# Nanobody variants against a DksA/TraR zinc finger protein

An arginine on the target's first helix stands out at this site, placing a positive charge directly beside a hydrophobic isoleucine. The target is a zinc finger DksA/TraR C4-type domain-containing protein from the Patescibacteria group, and the binder is a nanobody (VHH). All structures and binding effects described here are computed, not measured.

Target sequence: METDKFKIKLEEEKARIESALSDIGERDPRNTENWDIKADDTSEVTFHDEVADRFEEMDERKATEFSLETELRAINDALTAIESGRYGQCQVCQKEIELDRLEANPSARTCKEHLDS

Starting nanobody: EVQLVESGGGLVQAGGSLRLFCAASGFKIFVGSMAWLRQAPGKRREWVADIDILKKANYADSVKDRFTISRDNAKNTVSLQMNSLKPEDTAIYFCARGGGVFGPRYGDRDNAYEYWGQGTQVTVSS

The two are predicted to dock like this:
């Protein structure tokens, strides 16, 4: 399998994810380097709606961070598989992952039969 | 099983508005990018808009400033607000899930999506 185009895509996506994770760290209300004072001043504020909005935003930020970190691990695994000549194998059944799936998602770990494995 | 179900289509006069909804089941939409595509009679399916997990939206030039994509992670739905509708917007509109956390940037956008809904018809009369 020609892997040069997939490696380029994976490296570009890796850079985008790393940039996004850095941006989330700057915006995280619990980032003590940037937001200590702001985190304190919202805990006893007079409006329930403001507190509820912050909790909802924090929950989404944690879910987003988890998704980005998970994708980053999949990208790094895919790059390692390219280097070892094992790129494009389904981790469940060991068959080749469909080419149209890899073109859509170069970090895919499973074939279409095992999408949720 | 993974399913996407579109709704909100219908007949509207030019200049009108419609709001489409896409309900996801079998997965949480916050794990990846979501998109709307459309297919007019006799034409290839074309990308309309996508929204990534960071809530950044992108639009085709033909709908920019008239359509707004949004996601409601709590309800597990994606919506498309369509304003200032034109007869050229007449199409079957499909909700789709991309293969990653960002919208597709390479290749044929039609091949970038792993899951598709059944589509909802939007008809804009002149």
């Amino acid at each position: 399998m020609e892997t040069d185009k997939f490696k380029i895509k994976l490296e570009e996506e890796k850079a985008r994810i790393e940039s996004a994770l850095s941006d989330i760290g700057e915006r995280d209300p619990r980032n003590t380097e940037n937001w200590d004072i702001k985190a304190d001043d919202t805990s006893e504020v007079t409006f329930h709606d403001e507190v509820a909005d912050r909790f909802e935003e924090m929950d989404e930020r944690k879910a987003t961070e988890f998704s980005l970190e998970t994708e980053l691990r999949a990208i790094n695994d895919a790059l390692t598989a390219i280097e070892s000549g094992r790129y494009g194998q389904c981790q469940v059944c060991q068959k080749e992952i469909e080419l149209d799936r890899l073109e859509a998602n170069p970090s895919a770990r499973t074939c279409k039969e095992h999408l949720d494995s | 099983e993974v399913q996407l179900v579109e709704s909100g289509g219908g007949l509207v006069q030019a200049g009108g508005s419609l709001r489409l909804f896409c309900a996801a089941s079998g997965f949480k939409i916050f794990v990846g990018s979501m998109a709307w595509l459309r297919q007019a009679p006799g034409k290839r399916r074309e990308w309309v808009a996508d929204i990534d997990i960071l809530k950044k939206a992108n639009y085709a030039d033909s709908v920019k400033d008239r359509f707004t994509i949004s996601r409601d992670n709590a309800k597990n739905t994606v919506s498309l607000q369509m304003n200032s509708l034109k007869p050229e917007d007449t199409a079957i509109y499909f909700c789709a899930r991309g293969g990653g956390v960002f919208g597709p940037r390479y290749g044929d956008r039609d091949n970038a999506y792993e899951y598709w809904g059944q589509g909802t018809q939007v008809t804009v009369s002149s």

Numbering is sequential along each chain. Initially, binder Phe30, Ile53, Val101 and Phe102 cover a helical surface that includes target Arg16, Ile17, Ala63 and Leu68. Binder Glu114 and Tyr115 reach a second patch, at target Arg101 and Leu115. Each variant is made from, and ranked against, the best design so far, called the incumbent.

## 1. F102W

F102W in CDR3 leaves predicted binding essentially unchanged. Like phenylalanine, tryptophan lies against target Arg16 and Ile17, and it adds contact with Leu68 and a hydrogen bond to Glu13. Among other shifts, binder Ile53 loses target Leu68 and binder Val101 loses target Ile17, so gains and losses may cancel. The incumbent keeps Phe102.

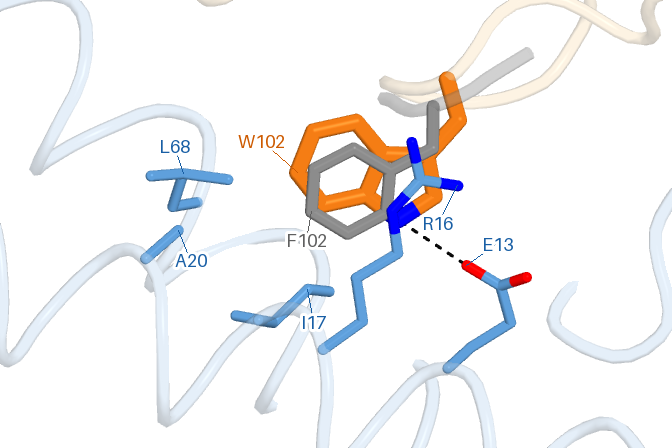
F102W, with the old side chain in gray, the new one in orange, and target Glu13, Arg16, Ile17, Ala20 and Leu68 in blue. Each close-up shows one of several predicted models, with close polar atoms joined by dashes; the description keeps to bonds found in a majority of the models.

## 2. E114R

With E114R in CDR3, predicted affinity falls sharply. The glutamate forms a salt bridge with target Arg101, whereas the variant cannot be placed reliably on the target. Turning an attractive pair into two positive charges is the likely cause, and Glu114 stays.

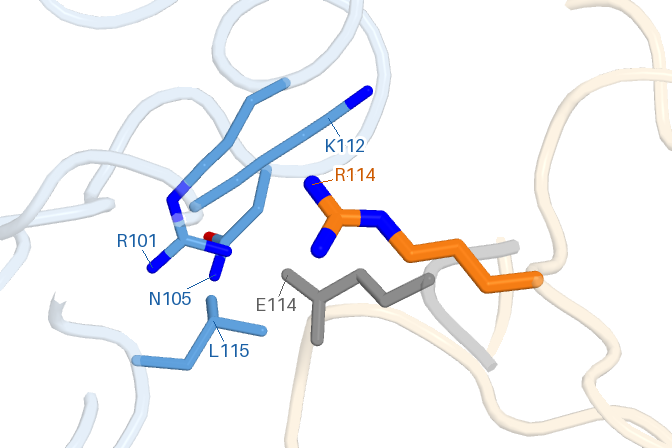
E114R laid onto the earlier design's pose, near target Arg101, Asn105, Lys112 and Leu115.

## 3. Y106V

Y106V in CDR3 makes no appreciable difference to predicted binding. Neither side chain holds a consistent target contact, which may explain the tolerance. The backbone of binder Phe30 gains a hydrogen bond to target Ser67, but the mutation is not carried forward.

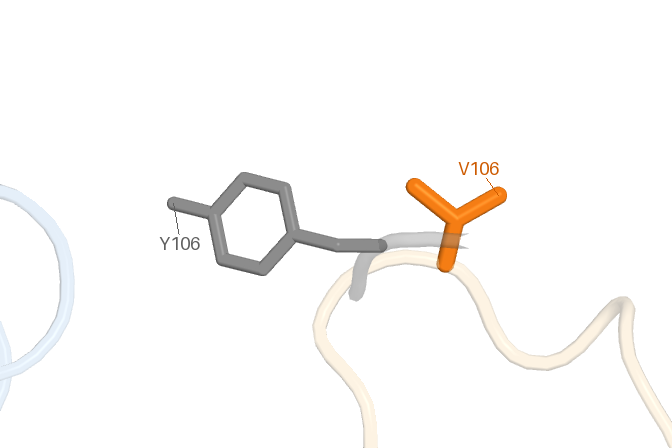
Y106V, with the old binder laid onto the new pose and no target residue close enough to draw.

## 4. I53D and F102L

Combining I53D in CDR2 with F102L in CDR3 greatly reduces predicted binding. In the incumbent, Ile53 rests on target Thr64 and Leu68, and Phe102 on target Arg16 and Ile17. The variant has no dependable pose. A charge facing leucine and the loss of an aromatic ring could each be costly, but their effects cannot be separated. Neither is kept.

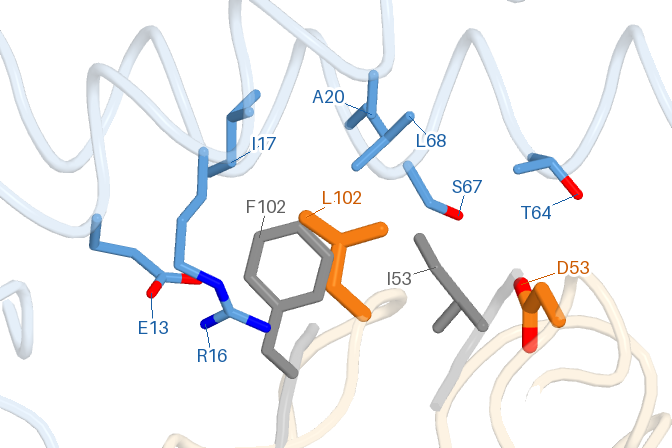
I53D and F102L, with target residues including Arg16, Ile17, Thr64 and Leu68.

## 5. I29V and V31L

The CDR1 pair I29V and V31L improves predicted binding. Binder Val31 only grazes target Ser67, while Leu31 sits against Ala63 and Ser67 and hydrogen-bonds to that serine through its backbone. Binder Phe30 and Asn73 also gain contacts with target Glu60, and binder Leu54 with target Ala20.

Position 29 makes no lasting contact in either form. Leucine's longer reach is therefore a plausible explanation, although neither mutation is tested alone. Both enter the new incumbent.

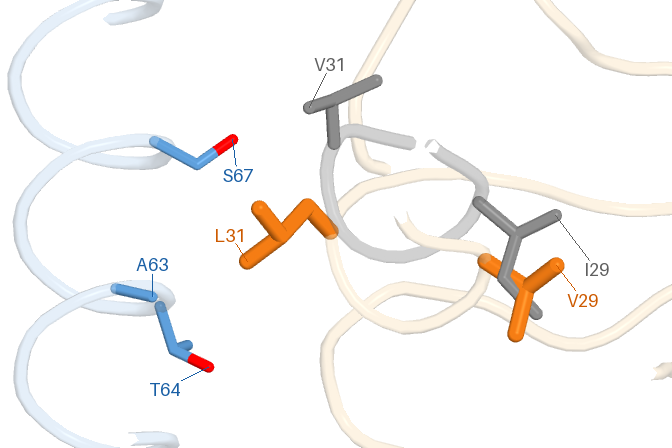
I29V and V31L, with target Ala63, Thr64 and Ser67.

## 6. R105G

After R105G in CDR3, predicted affinity rises. In the incumbent, Arg105 forms a salt bridge with target Glu13 but also presses against the like-charged Arg16. Glycine gives up these contacts, and binder Tyr106 loses target Lys9 and Glu12.

In exchange, binder Asp52 forms a salt bridge with target Arg16, and binder Asn111 hydrogen-bonds to target Asp100 and Lys112. Removing the positive charge probably relieves repulsion and frees Arg16 for an acidic partner. This variant becomes the incumbent.

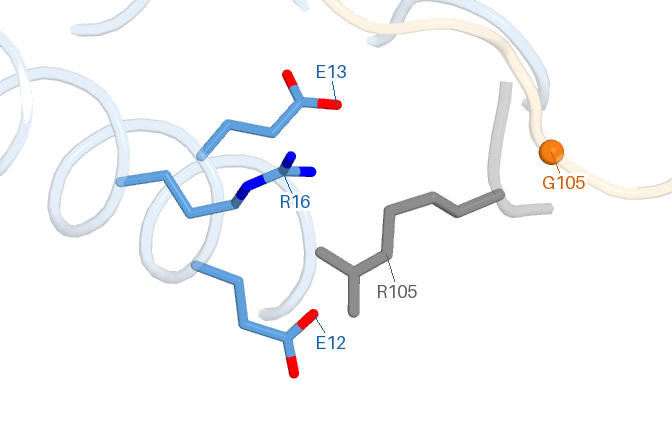
R105G beside target Glu12, Glu13 and Arg16.

## 7. F102D

F102D in CDR3 causes a large drop in predicted affinity. The phenyl ring lies across target Glu13, Arg16 and Ile17, and no reliable pose emerges with aspartate. A short carboxylate presumably covers Ile17 poorly and may repel Glu13. With tryptophan tolerated earlier, this suggests a need for broad nonpolar surface. Phe102 remains.

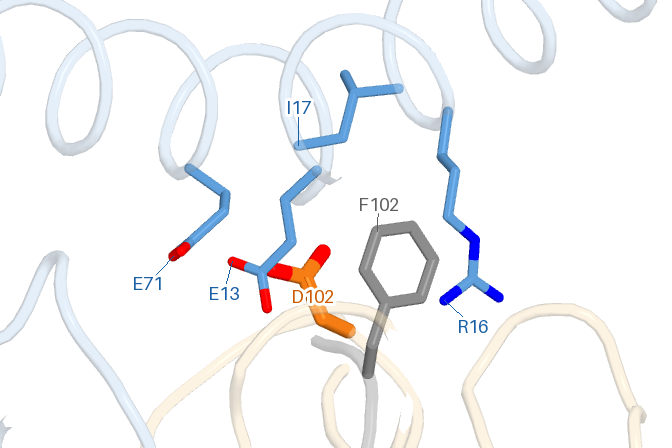
F102D laid onto the earlier design's pose, with target Glu13, Arg16, Ile17 and Glu71.

## 8. G107D

G107D in CDR3 improves predicted binding. Glycine has no stable target contact, aspartate merely brushes target Ala104, and binder Gly99 loses its backbone hydrogen bond to target Asn105. These contacts do not explain the gain. Asp107 is carried forward in the new incumbent.

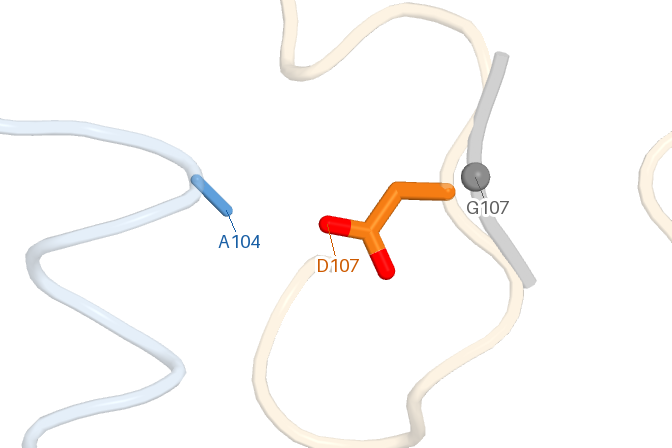
G107D near target Ala104.

## 9. Y115R

With Y115R in CDR3, predicted binding is about the same. Tyrosine leans on target Leu115 and hydrogen-bonds to Asp116, while arginine forms a salt bridge with that aspartate. The charge pair may offset the lost packing. The incumbent retains tyrosine.

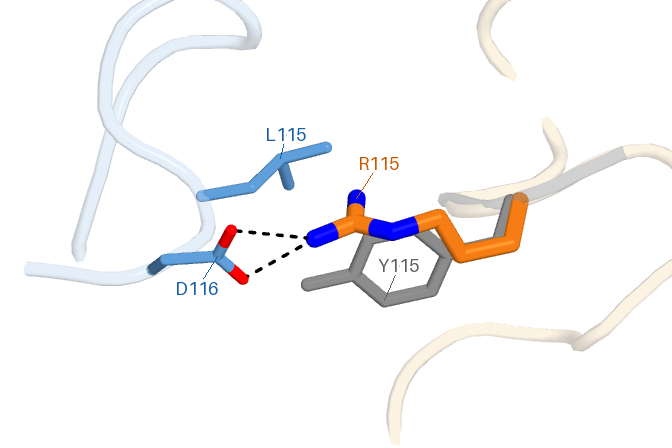
Binder Y115R with target Leu115 and Asp116.

## 10. N111F

N111F in CDR3 holds predicted affinity roughly level. Phenylalanine gives up asparagine's hydrogen bonds to target Asp100 and Lys112, but stays against Asp100 and reaches Glu98. Binder Arg109 adds a salt bridge to target Asp100. The trade appears even, and Asn111 stays.

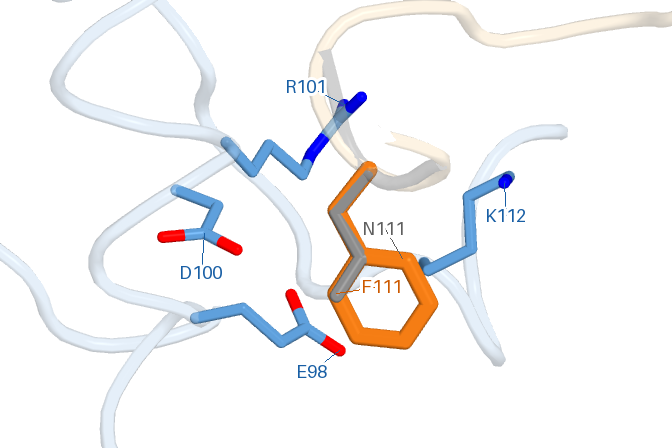
N111F among target Glu98, Asp100, Arg101 and Lys112.

## 11. D107Y and Y115L

Together, D107Y and Y115L in CDR3 reduce predicted binding. Where aspartate scarcely meets the target, Tyr107 contacts target Glu103 and Ala104 and hydrogen-bonds to the Glu103 backbone. Binder Gly99 also regains its bond to target Asn105. The new leucine, however, loses tyrosine's contacts with target Leu115 and Asp116. That loss may outweigh the gains, though removing Asp107 could also matter. Both mutations are set aside.

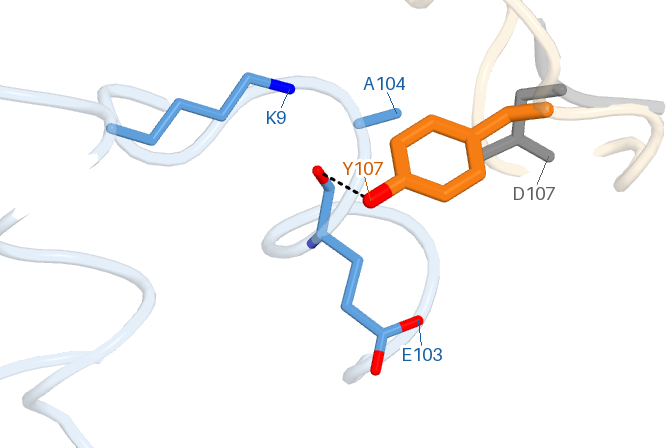
D107Y with target Lys9, Glu103 and Ala104.

## 12. R109N

R109N in CDR3 lowers predicted affinity. Both side chains lie against target Asp100, and asparagine adds a hydrogen bond to it, but arginine's salt bridge with target Glu103 disappears. This acidic patch seems better served by a long, positive side chain, and the incumbent keeps Arg109.

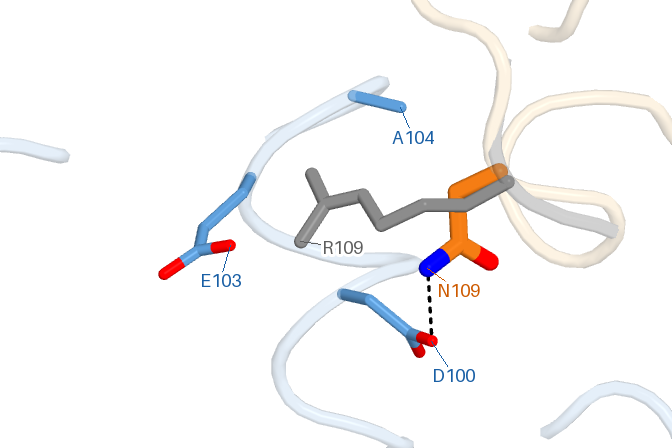
R109N beside target Asp100, Glu103 and Ala104.

## 13. D107W and N111K

When D107W and N111K are combined in CDR3, predicted affinity falls steeply. Trp107 exchanges aspartate's faint contact for packing with target Phe6 and Lys9 and a hydrogen bond to the Glu103 backbone. Binder Lys111 pairs with target Glu103, giving up asparagine's bonds to Asp100 and Lys112.

The pose shifts: binder Arg109 loses both acidic partners, and binder Pro104 leaves target Ala104. The new contacts may displace a more favorable arrangement, but neither mutation can be singled out. The incumbent stands.

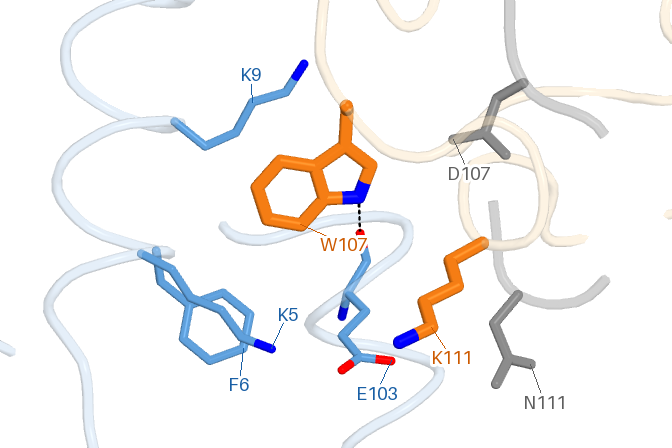
D107W and N111K, with the old binder laid onto the new pose near target Lys5, Phe6, Lys9 and Glu103.

## 14. L31Y

With L31Y in CDR1, predicted binding is reduced. Leucine spans target Ala63, Thr64 and Ser67, whereas tyrosine retains only Ala63 and lacks the backbone hydrogen bond to Ser67. Neighboring contacts rearrange, and the salt bridge from binder Asp52 to target Arg16 is among the losses. The ring is probably too bulky for this spot, and Leu31 is retained.

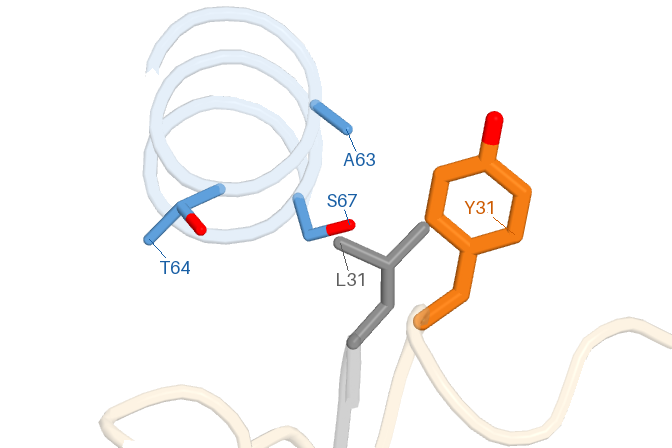
L31Y with target Ala63, Thr64 and Ser67.

## 15. L54D and P104R

L54D in CDR2 with P104R in CDR3 strongly reduces predicted binding. Position 54 trades nonpolar contact with target Ala20 for a salt bridge to Arg16. Where proline rests on target Ala104, arginine hydrogen-bonds to its backbone and pairs with target Glu13, but also approaches the positive Lys9. Binder Lys56 likewise comes near target Arg16. Repulsion and lost packing may outweigh the new salt bridges, with each mutation's share unresolved. Neither is adopted.

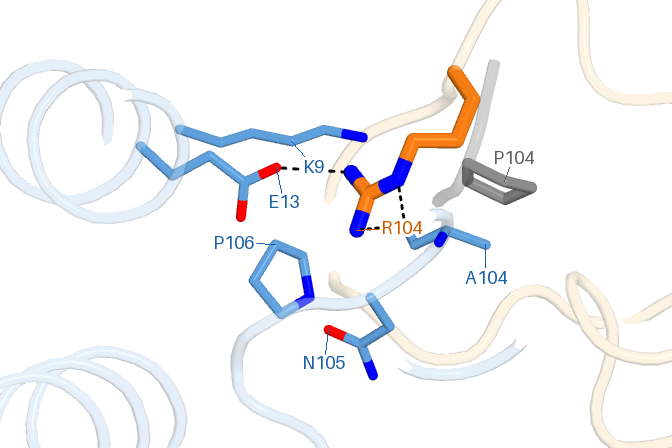
P104R with target Lys9, Glu13, Ala104, Asn105 and Pro106.

## The final design

Variant 8 is the overall best, carrying I29V, V31L, R105G and G107D. Its predicted binding is far better than the starting design's, and its interface is modelled with confidence.

Final nanobody: EVQLVESGGGLVQAGGSLRLFCAASGFKVFLGSMAWLRQAPGKRREWVADIDILKKANYADSVKDRFTISRDNAKNTVSLQMNSLKPEDTAIYFCARGGGVFGPGYDDRDNAYEYWGQGTQVTVSS

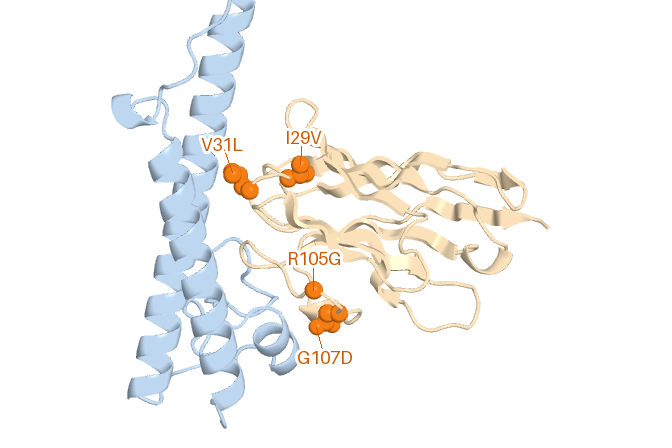
The final complex, with the target in pale blue, the binder in pale orange and side chains that differ from the start as orange spheres.

## What this target wants from a binder

On the helical surface, the predictions favor nonpolar binder residues: Phe30, Leu31, Ile53, Leu54, Val101 and an aromatic ring at 102. Size appears to matter at 31, where leucine outranks tyrosine. Near target Arg16, they favor an acidic partner, binder Asp52, and glycine over arginine at 105.

At the second patch, they favor complementary charges, with binder Glu114 facing target Arg101 and binder Arg109 facing target Glu103. Binder position 115 accepts tyrosine or arginine, both of which reach target Asp116, and position 111 accepts asparagine or phenylalanine. Aspartate outranks glycine at 107 for reasons that remain unclear.

The predictions argue against aspartate at 102, charge reversal at 114, and positive side chains crowded beside target Arg16. Extra contacts alone are a poor guide, since several variants gain hydrogen bonds or salt bridges while their predicted affinity falls.